# Fitting a helical minibinder to a SnoaL-like domain

The site on this SnoaL-like domain-containing protein from Actinomycetes poses a mixed chemical problem. Much of it is loop, where proline rings and small nonpolar side chains lie among backbone polar groups, and beside these loops runs a helix bearing arginines. A binder has to cover the nonpolar surface without leaving the polar groups short of partners.

The target sequence is: MSTGTDDRAAIAAGIDDLYDAFLAGDRQRFDSHLHADVTTWETHLPGPLRTRAELDTYRDRRDAAGARPKLAVLAATDLRVDVWDDTAVARYVLVAEPKDGPAQHSRVTDVLRRTADGWRIVHHHSELLVPATA

The starting minibinder, 64 residues long, is: SPMAREVKAKILAAIEQFRRDREAIGALHQLLAVLNTEPDTEGAVKFILEELNKAIAYFEKKNA

Predicted complex (target, then binder):
């Protein structure tokens, strides 16, 4: 029997694994946490909502160019998960610390759906937190 | 590298140009951060420049 506590724990572990996969450069492992129809809105990719295909194209270009970020830390902090039946929302601050530079913080909202194979992210929205003063 | 310095200068100019557009400021600061932390190779710097030019075009149209 699944409970809200079990679902929250599974979602939290999946988000941790997502970012561990990114740090490991394991794109297949990273993508195992994404729904086939995932959409993204990210600060550094301006414009409309990106489809899965557009995300794939961007990542292919980035990886071919050798432009993958070199990070020491990539981790969700202050995570809150709310679950309604087969839909969930995870909200957190993503800390991205480059190996040579200051940490960056982004406010993230992930919408997830329960599938036969576990929870999958169907929408990812991130907003880079920029200091208020110059 | 000279190319990285030129791209950085272009990002900083764009930050000033779009200072009142919160979406633009977020995107441009992220590009600057990537430039400062990516491998300083010609390929990576060219990729960042391409993304910068796309962003500028988008924000010019948005703010027209």
């Amino acid at each position: 029997m699944s409970t809200g506590t079990d679902d929250r724990a599974a979602i939290a572990a999946g988000i941790d694994d997502l970012y561990d996969a990114f740090l490991a450069g394991d794109r297949q492992r990273f993508d195992s946490h994404l729904h086939a129809d995932v959409t993204t809105w990210e600060t550094h990719l301006p414009g409309p909502l990106r489809t899965r295909a557009e995300l794939d194209t961007y990542r292919d270009r980035r990886d071919a160019a050798g432009a993958r970020p070199k990070l020491a830390v990539l981790a969700a902090t202050d995570l809150r998960v709310d679950v309604w039946d087969d839909t969930a929302v995870a909200r957190y601050v993503l800390v991205a610390e480059p190996k040579d530079g200051p940490a960056q913080h982004s406010r993230v909202t992930d919408v997830l759906r329960r599938t036969a194979d576990g929870w999958r992210i169907v929408h990812h929205h991130s907003e880079l937190l920029v200091p208020a003063t110059a | 590298s000279p190319m990285a310095r030129e791209v950085k200068a272009k990002i900083l100019a764009a930050i000033e140009q779009f200072r009142r557009d919160r979406e633009a400021i977020g995107a441009l600061h992220q590009l600057l951060a990537v430039l400062n932390t990516e491998p300083d190779t010609e390929g990576a710097v060219k990729f960042i420049l391409e993304e910068l030019n796309k962003a500028i075009a988008y924000f010019e149209k948005k703010n027209a």

All structures and outcomes here come from a structural model, so they are plausible predictions that no experiment has checked. The binder meets the target with its second and third helices and the loop between them. Each design is made from the running best and compared with it, beginning with the starting sequence.

## The target's P46 loop and the surface around Q104

The first design carries Y58I in the binder's third helix, where the tyrosine lies against target P46 and G47. The prediction is essentially unchanged, and the running best keeps its tyrosine. Isoleucine holds P46 but lets go of G47, while binder A27 reaches target P46 and binder Q30 reaches target T43. An aromatic ring appears dispensable here.

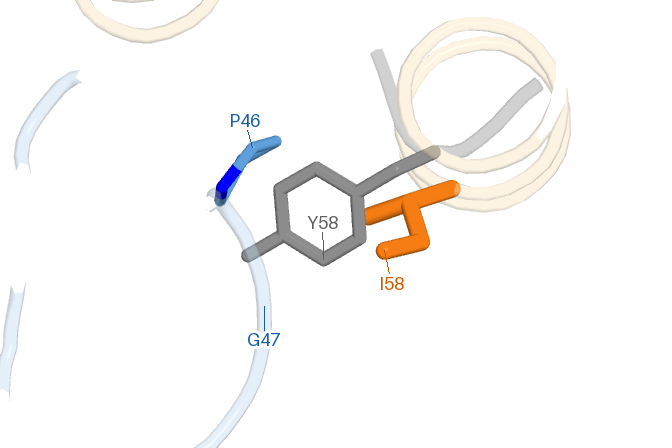
Y58I beside target P46 and G47, with the old side chain gray, the new one orange and the target's residues blue. In every panel, a dashed line is a polar contact in that particular model; the text counts only contacts that most of the models share.

A33F changes a second-helix alanine that only grazes target Q104. The result is a large predicted gain, and this becomes the running best. The phenyl ring settles against target L71, A96, P98 and Q104, probably filling a mostly nonpolar space that a methyl group leaves open. Farther along the helix, binder E23 gains a hydrogen bond to the backbone of target G47, and binder A27 meets target P46.

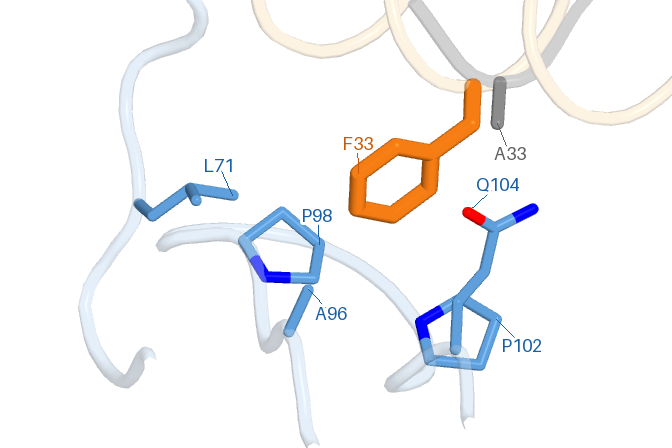
A33F among target L71, A96, P98, P102 and Q104.

E23K reverses the charge of the glutamate now bonded to target G47. A predicted loss follows, and E23 stays. The lysine just brushes target T43, and binder A27 shifts from target P46 to H44. A carboxylate can accept a hydrogen bond from a backbone amide and a lysine side chain cannot, which likely explains the cost.

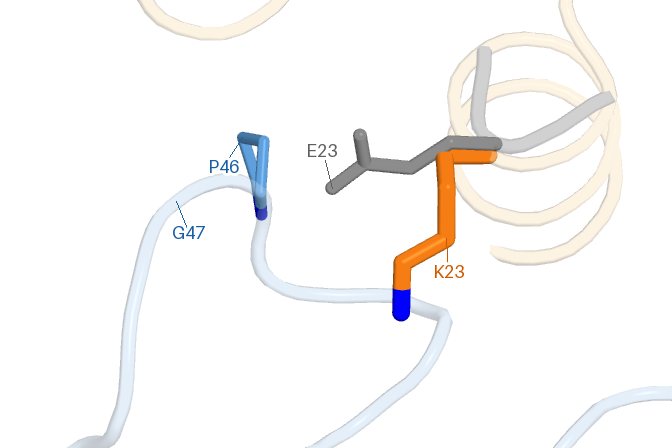
E23K next to target P46 and G47.

F33A+A44W removes the ring lying on target L71, A96, P98 and Q104 and enlarges a third-helix alanine that touches target A67 and shares a backbone hydrogen bond with target A65. The pair brings a large predicted loss and is set aside. The model can no longer place the binder reliably. Undoing F33 should be costly in itself, but the starting design docks with alanine there, so the tryptophan probably adds trouble by crowding a close approach between backbones.

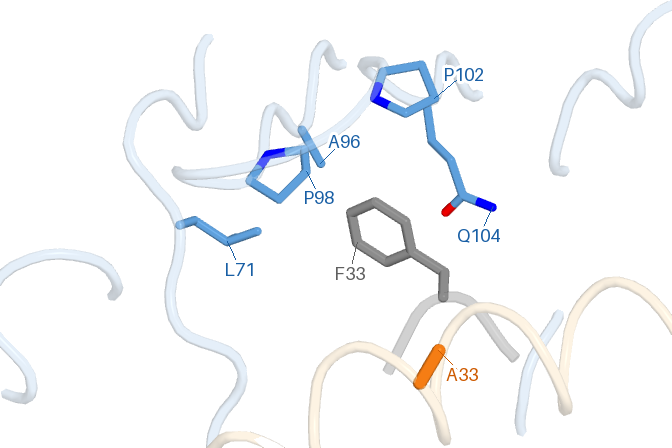
F33A, with the variant laid onto the earlier design's pose, near target L71, A96, P98 and Q104.

F33L puts a smaller hydrophobic group in place of the same ring on the target's L71, A96, P98 and Q104 patch. This registers as a predicted loss, so phenylalanine remains. Leucine retains only Q104, suggesting that the position needs reach and a broad face as well as nonpolar character.

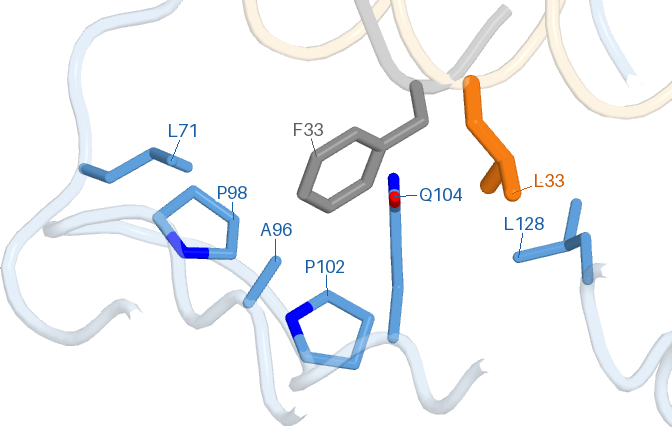
F33L with target L71, A96, P98, Q104 and their neighbours.

A27S adds a hydroxyl to the second-helix alanine resting on target P46. The design comes out about level and is not carried forward. Serine keeps P46 and hydrogen-bonds to the backbone of target T43, while binder T37 picks up target P69. The new bond may only repay the cost of taking the hydroxyl out of water.

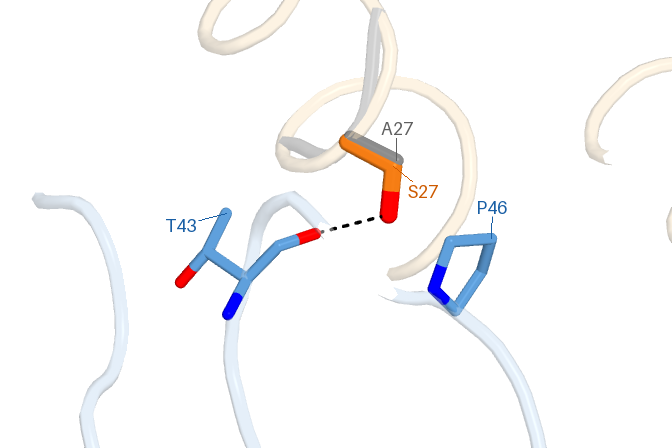
A27S beside target T43 and P46.

## The target's arginine-bearing helix and the loop beyond it

F47M alters a third-helix phenylalanine that spreads across target Y58, R61, R62, A65 and A67. The predicted loss is large, and F47 is retained. Methionine still reaches all of these except A67, so the contacts alone hardly explain the size of the effect. A rigid, flat ring may fit the tyrosine and the arginine stems more closely than a flexible chain can.

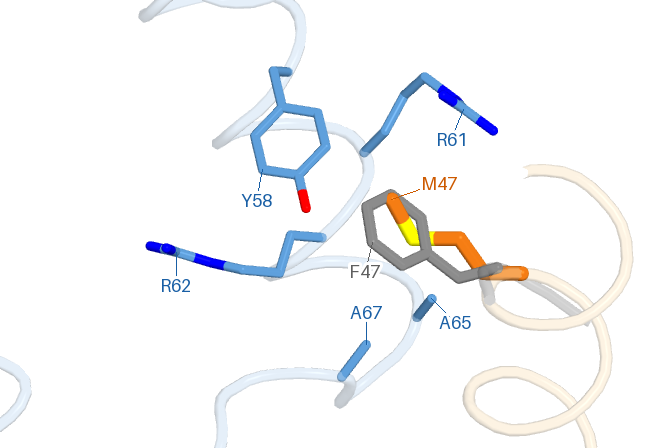
F47M against target Y58, R61, R62, A65 and A67.

One turn along the binder helix, E50A removes a salt bridge with target R61. There is no appreciable predicted change, and the running best stands. Alanine scarcely reaches the arginine. The bridge may be worth little because binder E51 also pairs with that residue.

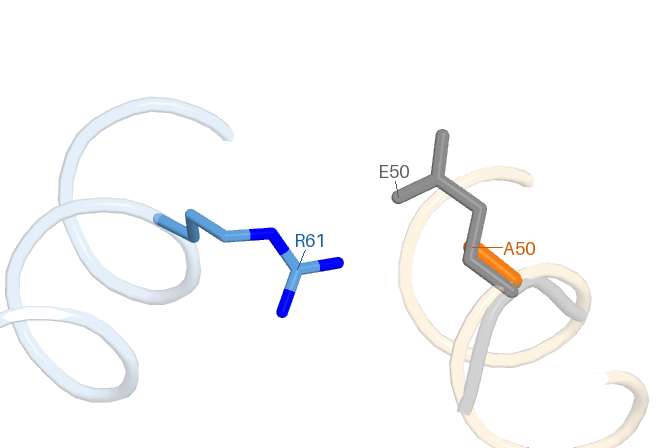
E50A opposite target R61.

E38I sits in the binder's connecting loop, where the glutamate leans on target A67. It yields a predicted gain and joins A33F in the running best. Isoleucine touches the same alanine, while binder T37 moves from target P98 to P69. A hydrocarbon side chain is plausibly a better neighbour for a methyl group than a charged one, though the shift next door may contribute.

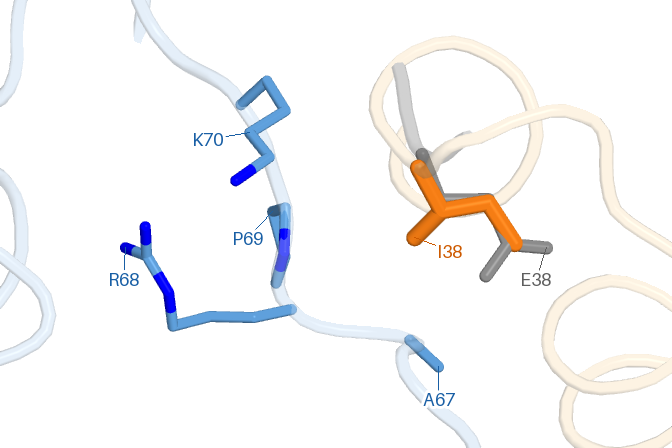
E38I alongside target A67, R68, P69 and K70.

## The phenylalanines of the binder's third helix

F59L replaces the ring that contacts target P46 near the binder's C terminus. The model returns a large predicted loss, and the mutation is dropped. No dependable bound arrangement emerges. Aromatic faces stack well on proline rings, and leucine may be unable to supply that fit.

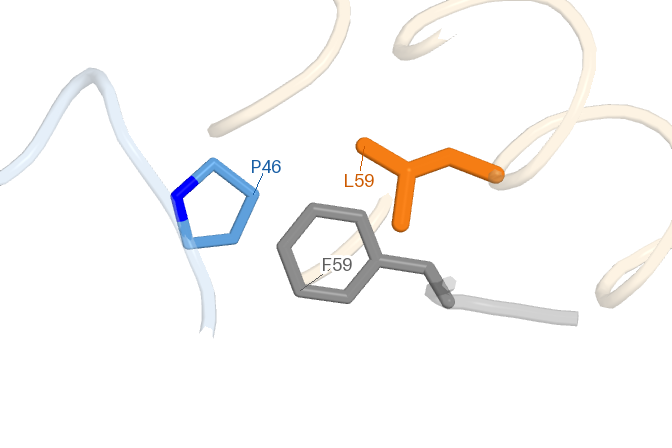
F59L near target P46, with the variant laid onto the earlier design's pose.

F47S puts a small polar residue where the ring covers target Y58, R61, R62, A65 and A67. This too is a large predicted loss, leaving the running best as it is. The binder's placement becomes uncertain, presumably because serine covers so little of that surface. Together with the methionine result, this points to a need for the ring's size and shape.

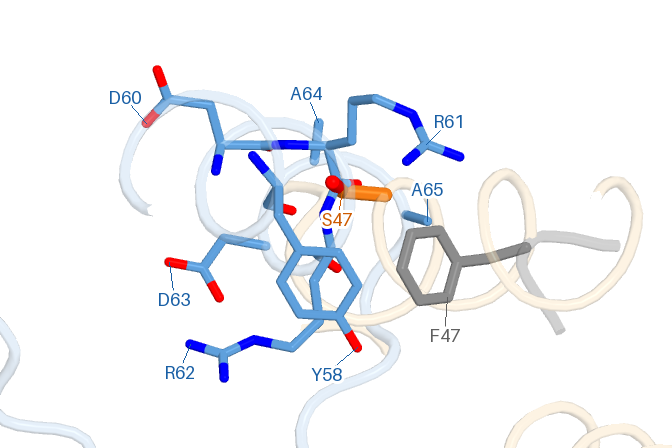
F47S, with the variant laid onto the earlier design's pose, by target Y58, R61, R62 and A65.

## The binder's second helix and connecting loop

T37Y+I38Y changes adjacent residues where the second helix ends. The threonine touches target P69 and L71 and makes a backbone hydrogen bond with target K70, while the isoleucine rests on target A67. Together the mutations give a predicted loss, and neither is kept. Binder Y37 turns toward target P98, G101 and P102, binder Y38 moves to target R68 and P69, and the K70 bond disappears. Binder F33 also loses target A96. The added bulk may unseat this region, but the blame cannot be assigned to either tyrosine.

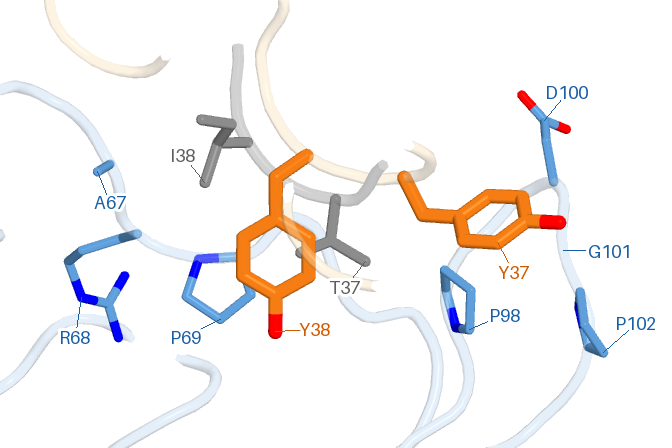
T37Y+I38Y with target A67, R68, P69, P98, G101 and P102.

Q30D+T37N changes that same threonine, with its contacts to target P69, K70 and L71, along with a glutamine that touches target H44 and hydrogen-bonds to target Q104. A predicted gain makes this the running best. Binder D30 now hydrogen-bonds to H44 as well as touching it, and binder N37 preserves the K70 backbone bond while contacting target P98. Binder E23 and I25 also meet target P46 and V130, respectively. Short polar side chains may seat the helix better, although the two contributions cannot be separated.

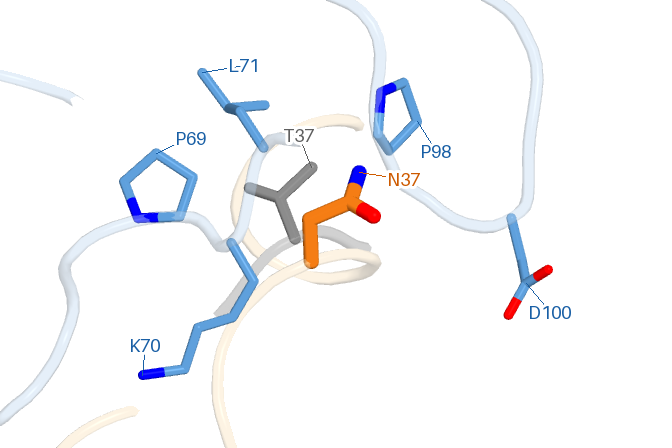
T37N among target P69, K70, L71, P98 and D100.

## The target's proline contacts and its E127 strand

F59Y adds a hydroxyl to the binder ring on target P46. The outcome is a predicted loss, so F59 stays. Tyrosine keeps the proline, binder A55 joins it there, and binder D30 gains a hydrogen bond to target Q104. However, binder E23 loses both target P46 and its bond to G47. The hydroxyl may disturb the fit around this loop, so an aromatic ring alone seems insufficient.

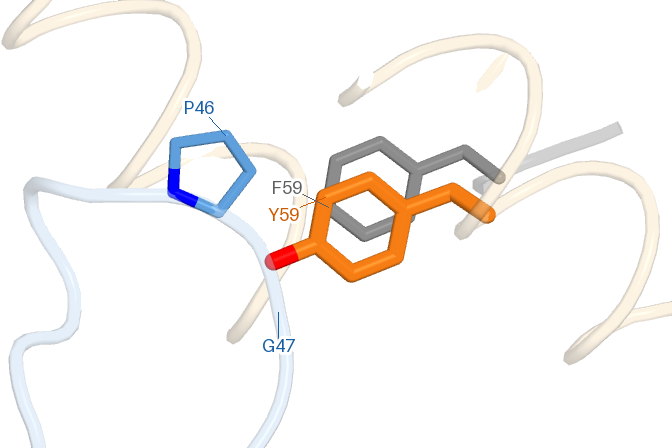
F59Y beside target P46 and G47.

F33Q substitutes an amide for the ring spanning target L71, A96, P98 and Q104. It produces a large predicted loss and goes no further. Only the Q104 contact survives, and binder E23 and I25 slip off target P46 and V130. Like alanine and leucine, glutamine misses the nonpolar part of the patch, and its polarity probably suits these surroundings poorly.

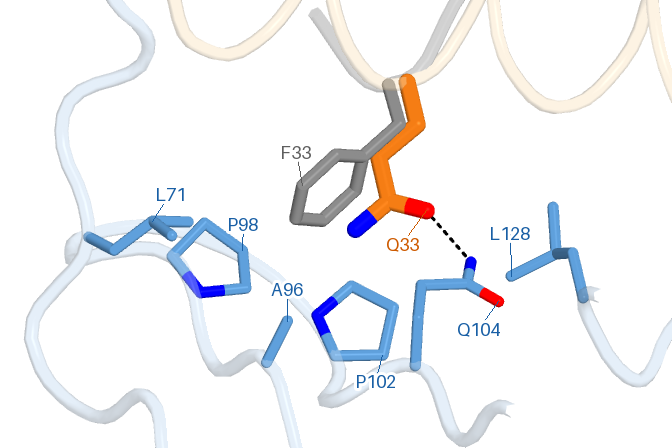
F33Q with target L71, A96, P98, Q104 and nearby residues.

G26E gives a side chain to a second-helix glycine that only skims target T43, L128 and V130. The predicted effect is roughly neutral, and the glycine is retained. Glutamate lies against target L128 but brings its negative charge close to target E127. Binder D30 adds contacts with target T43 and Q104, and binder I38 with target P69. Extra packing and charge repulsion may cancel.

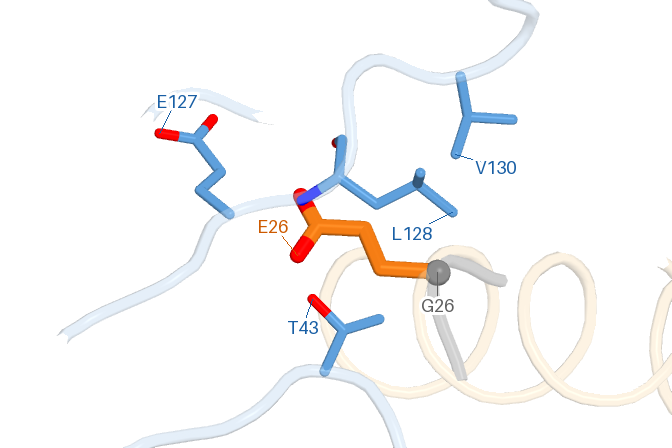
G26E near target T43, E127, L128 and V130.

E50K+Y58F reverses the charge that pairs with target R61 and removes the hydroxyl from the binder tyrosine on target P46 and G47. The combination shows a predicted loss and is not adopted. Phenylalanine keeps both loop contacts, whereas lysine makes only glancing contact with R61. Binder D30 bonds to target Q104, and binder E23 loses its packing against target P46. Since alanine at 50 and isoleucine at 58 are tolerated, a positive charge near the arginine is the likelier cause, though neither mutation is tested alone.

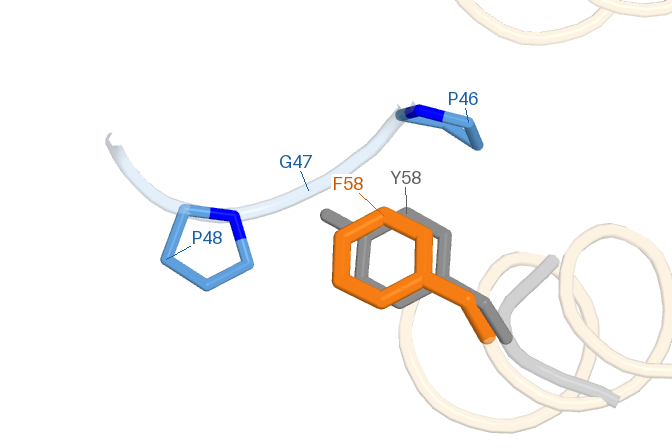
Y58F beside target P46, G47 and P48.

F59M exchanges the binder's phenyl ring on target P46 for a flexible thioether. The prediction is a loss, and the running best holds. Methionine finds no lasting contact with the target, and a new hydrogen bond from binder D30 to target Q104 does not compensate. With leucine and tyrosine also falling short, an unsubstituted ring appears to fit this proline best.

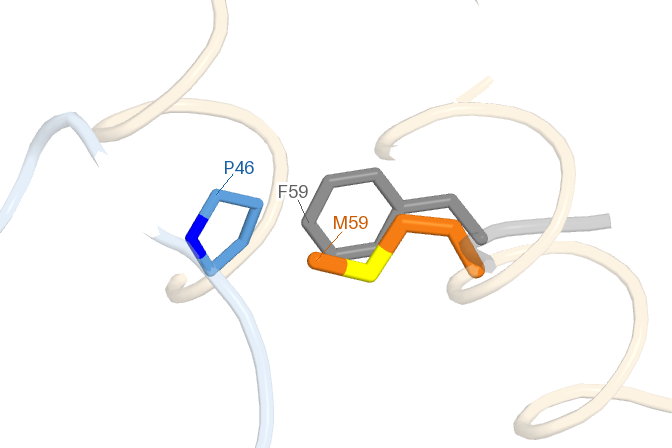
F59M next to target P46.

## The whole interface

The best design overall carries Q30D+A33F+T37N+E38I. It represents a large predicted gain over the start, and its interface is modelled with confidence.

Its sequence is: SPMAREVKAKILAAIEQFRRDREAIGALHDLLFVLNNIPDTEGAVKFILEELNKAIAYFEKKNA

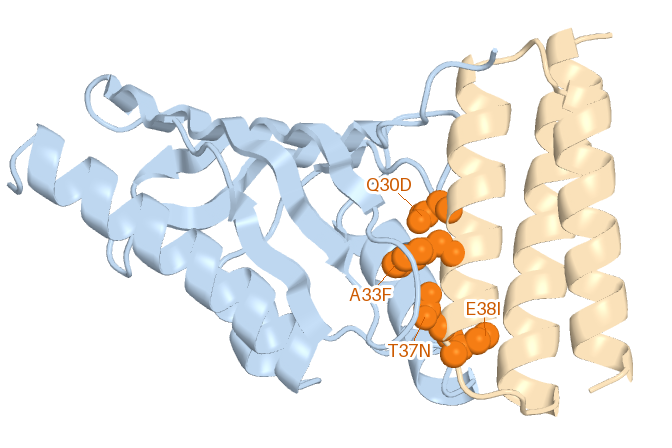
The final complex, with the target pale blue, the binder pale orange and the side chains that differ from the start as orange spheres.

The predictions favor a binder built around three phenylalanines. F33 covers the target patch formed by L71, A96, P98 and Q104, F47 lies across the target's arginine-bearing helix, and F59 rests on target P46. Every replacement tried at these positions is a predicted loss, including the hydrophobic ones.

Around these rings, the predictions favor a hydrogen-bond acceptor at binder 23 for the backbone of target G47, and a branched nonpolar residue at binder 38 beside target A67. They also favor the short polar pair D30 and N37, facing target H44 and K70. Binder 44 is probably best kept small, where its backbone bonds to target A65. Binder R22 and E51 form salt bridges with target E127 and R61, though no design tests their worth.

Binder positions 26, 27, 50 and 58 each tolerate a substitution with little predicted effect. The changes to avoid are replacing any of the three phenylalanines, putting tyrosines at both 37 and 38, and placing lysine at 23 or, less certainly, at 50.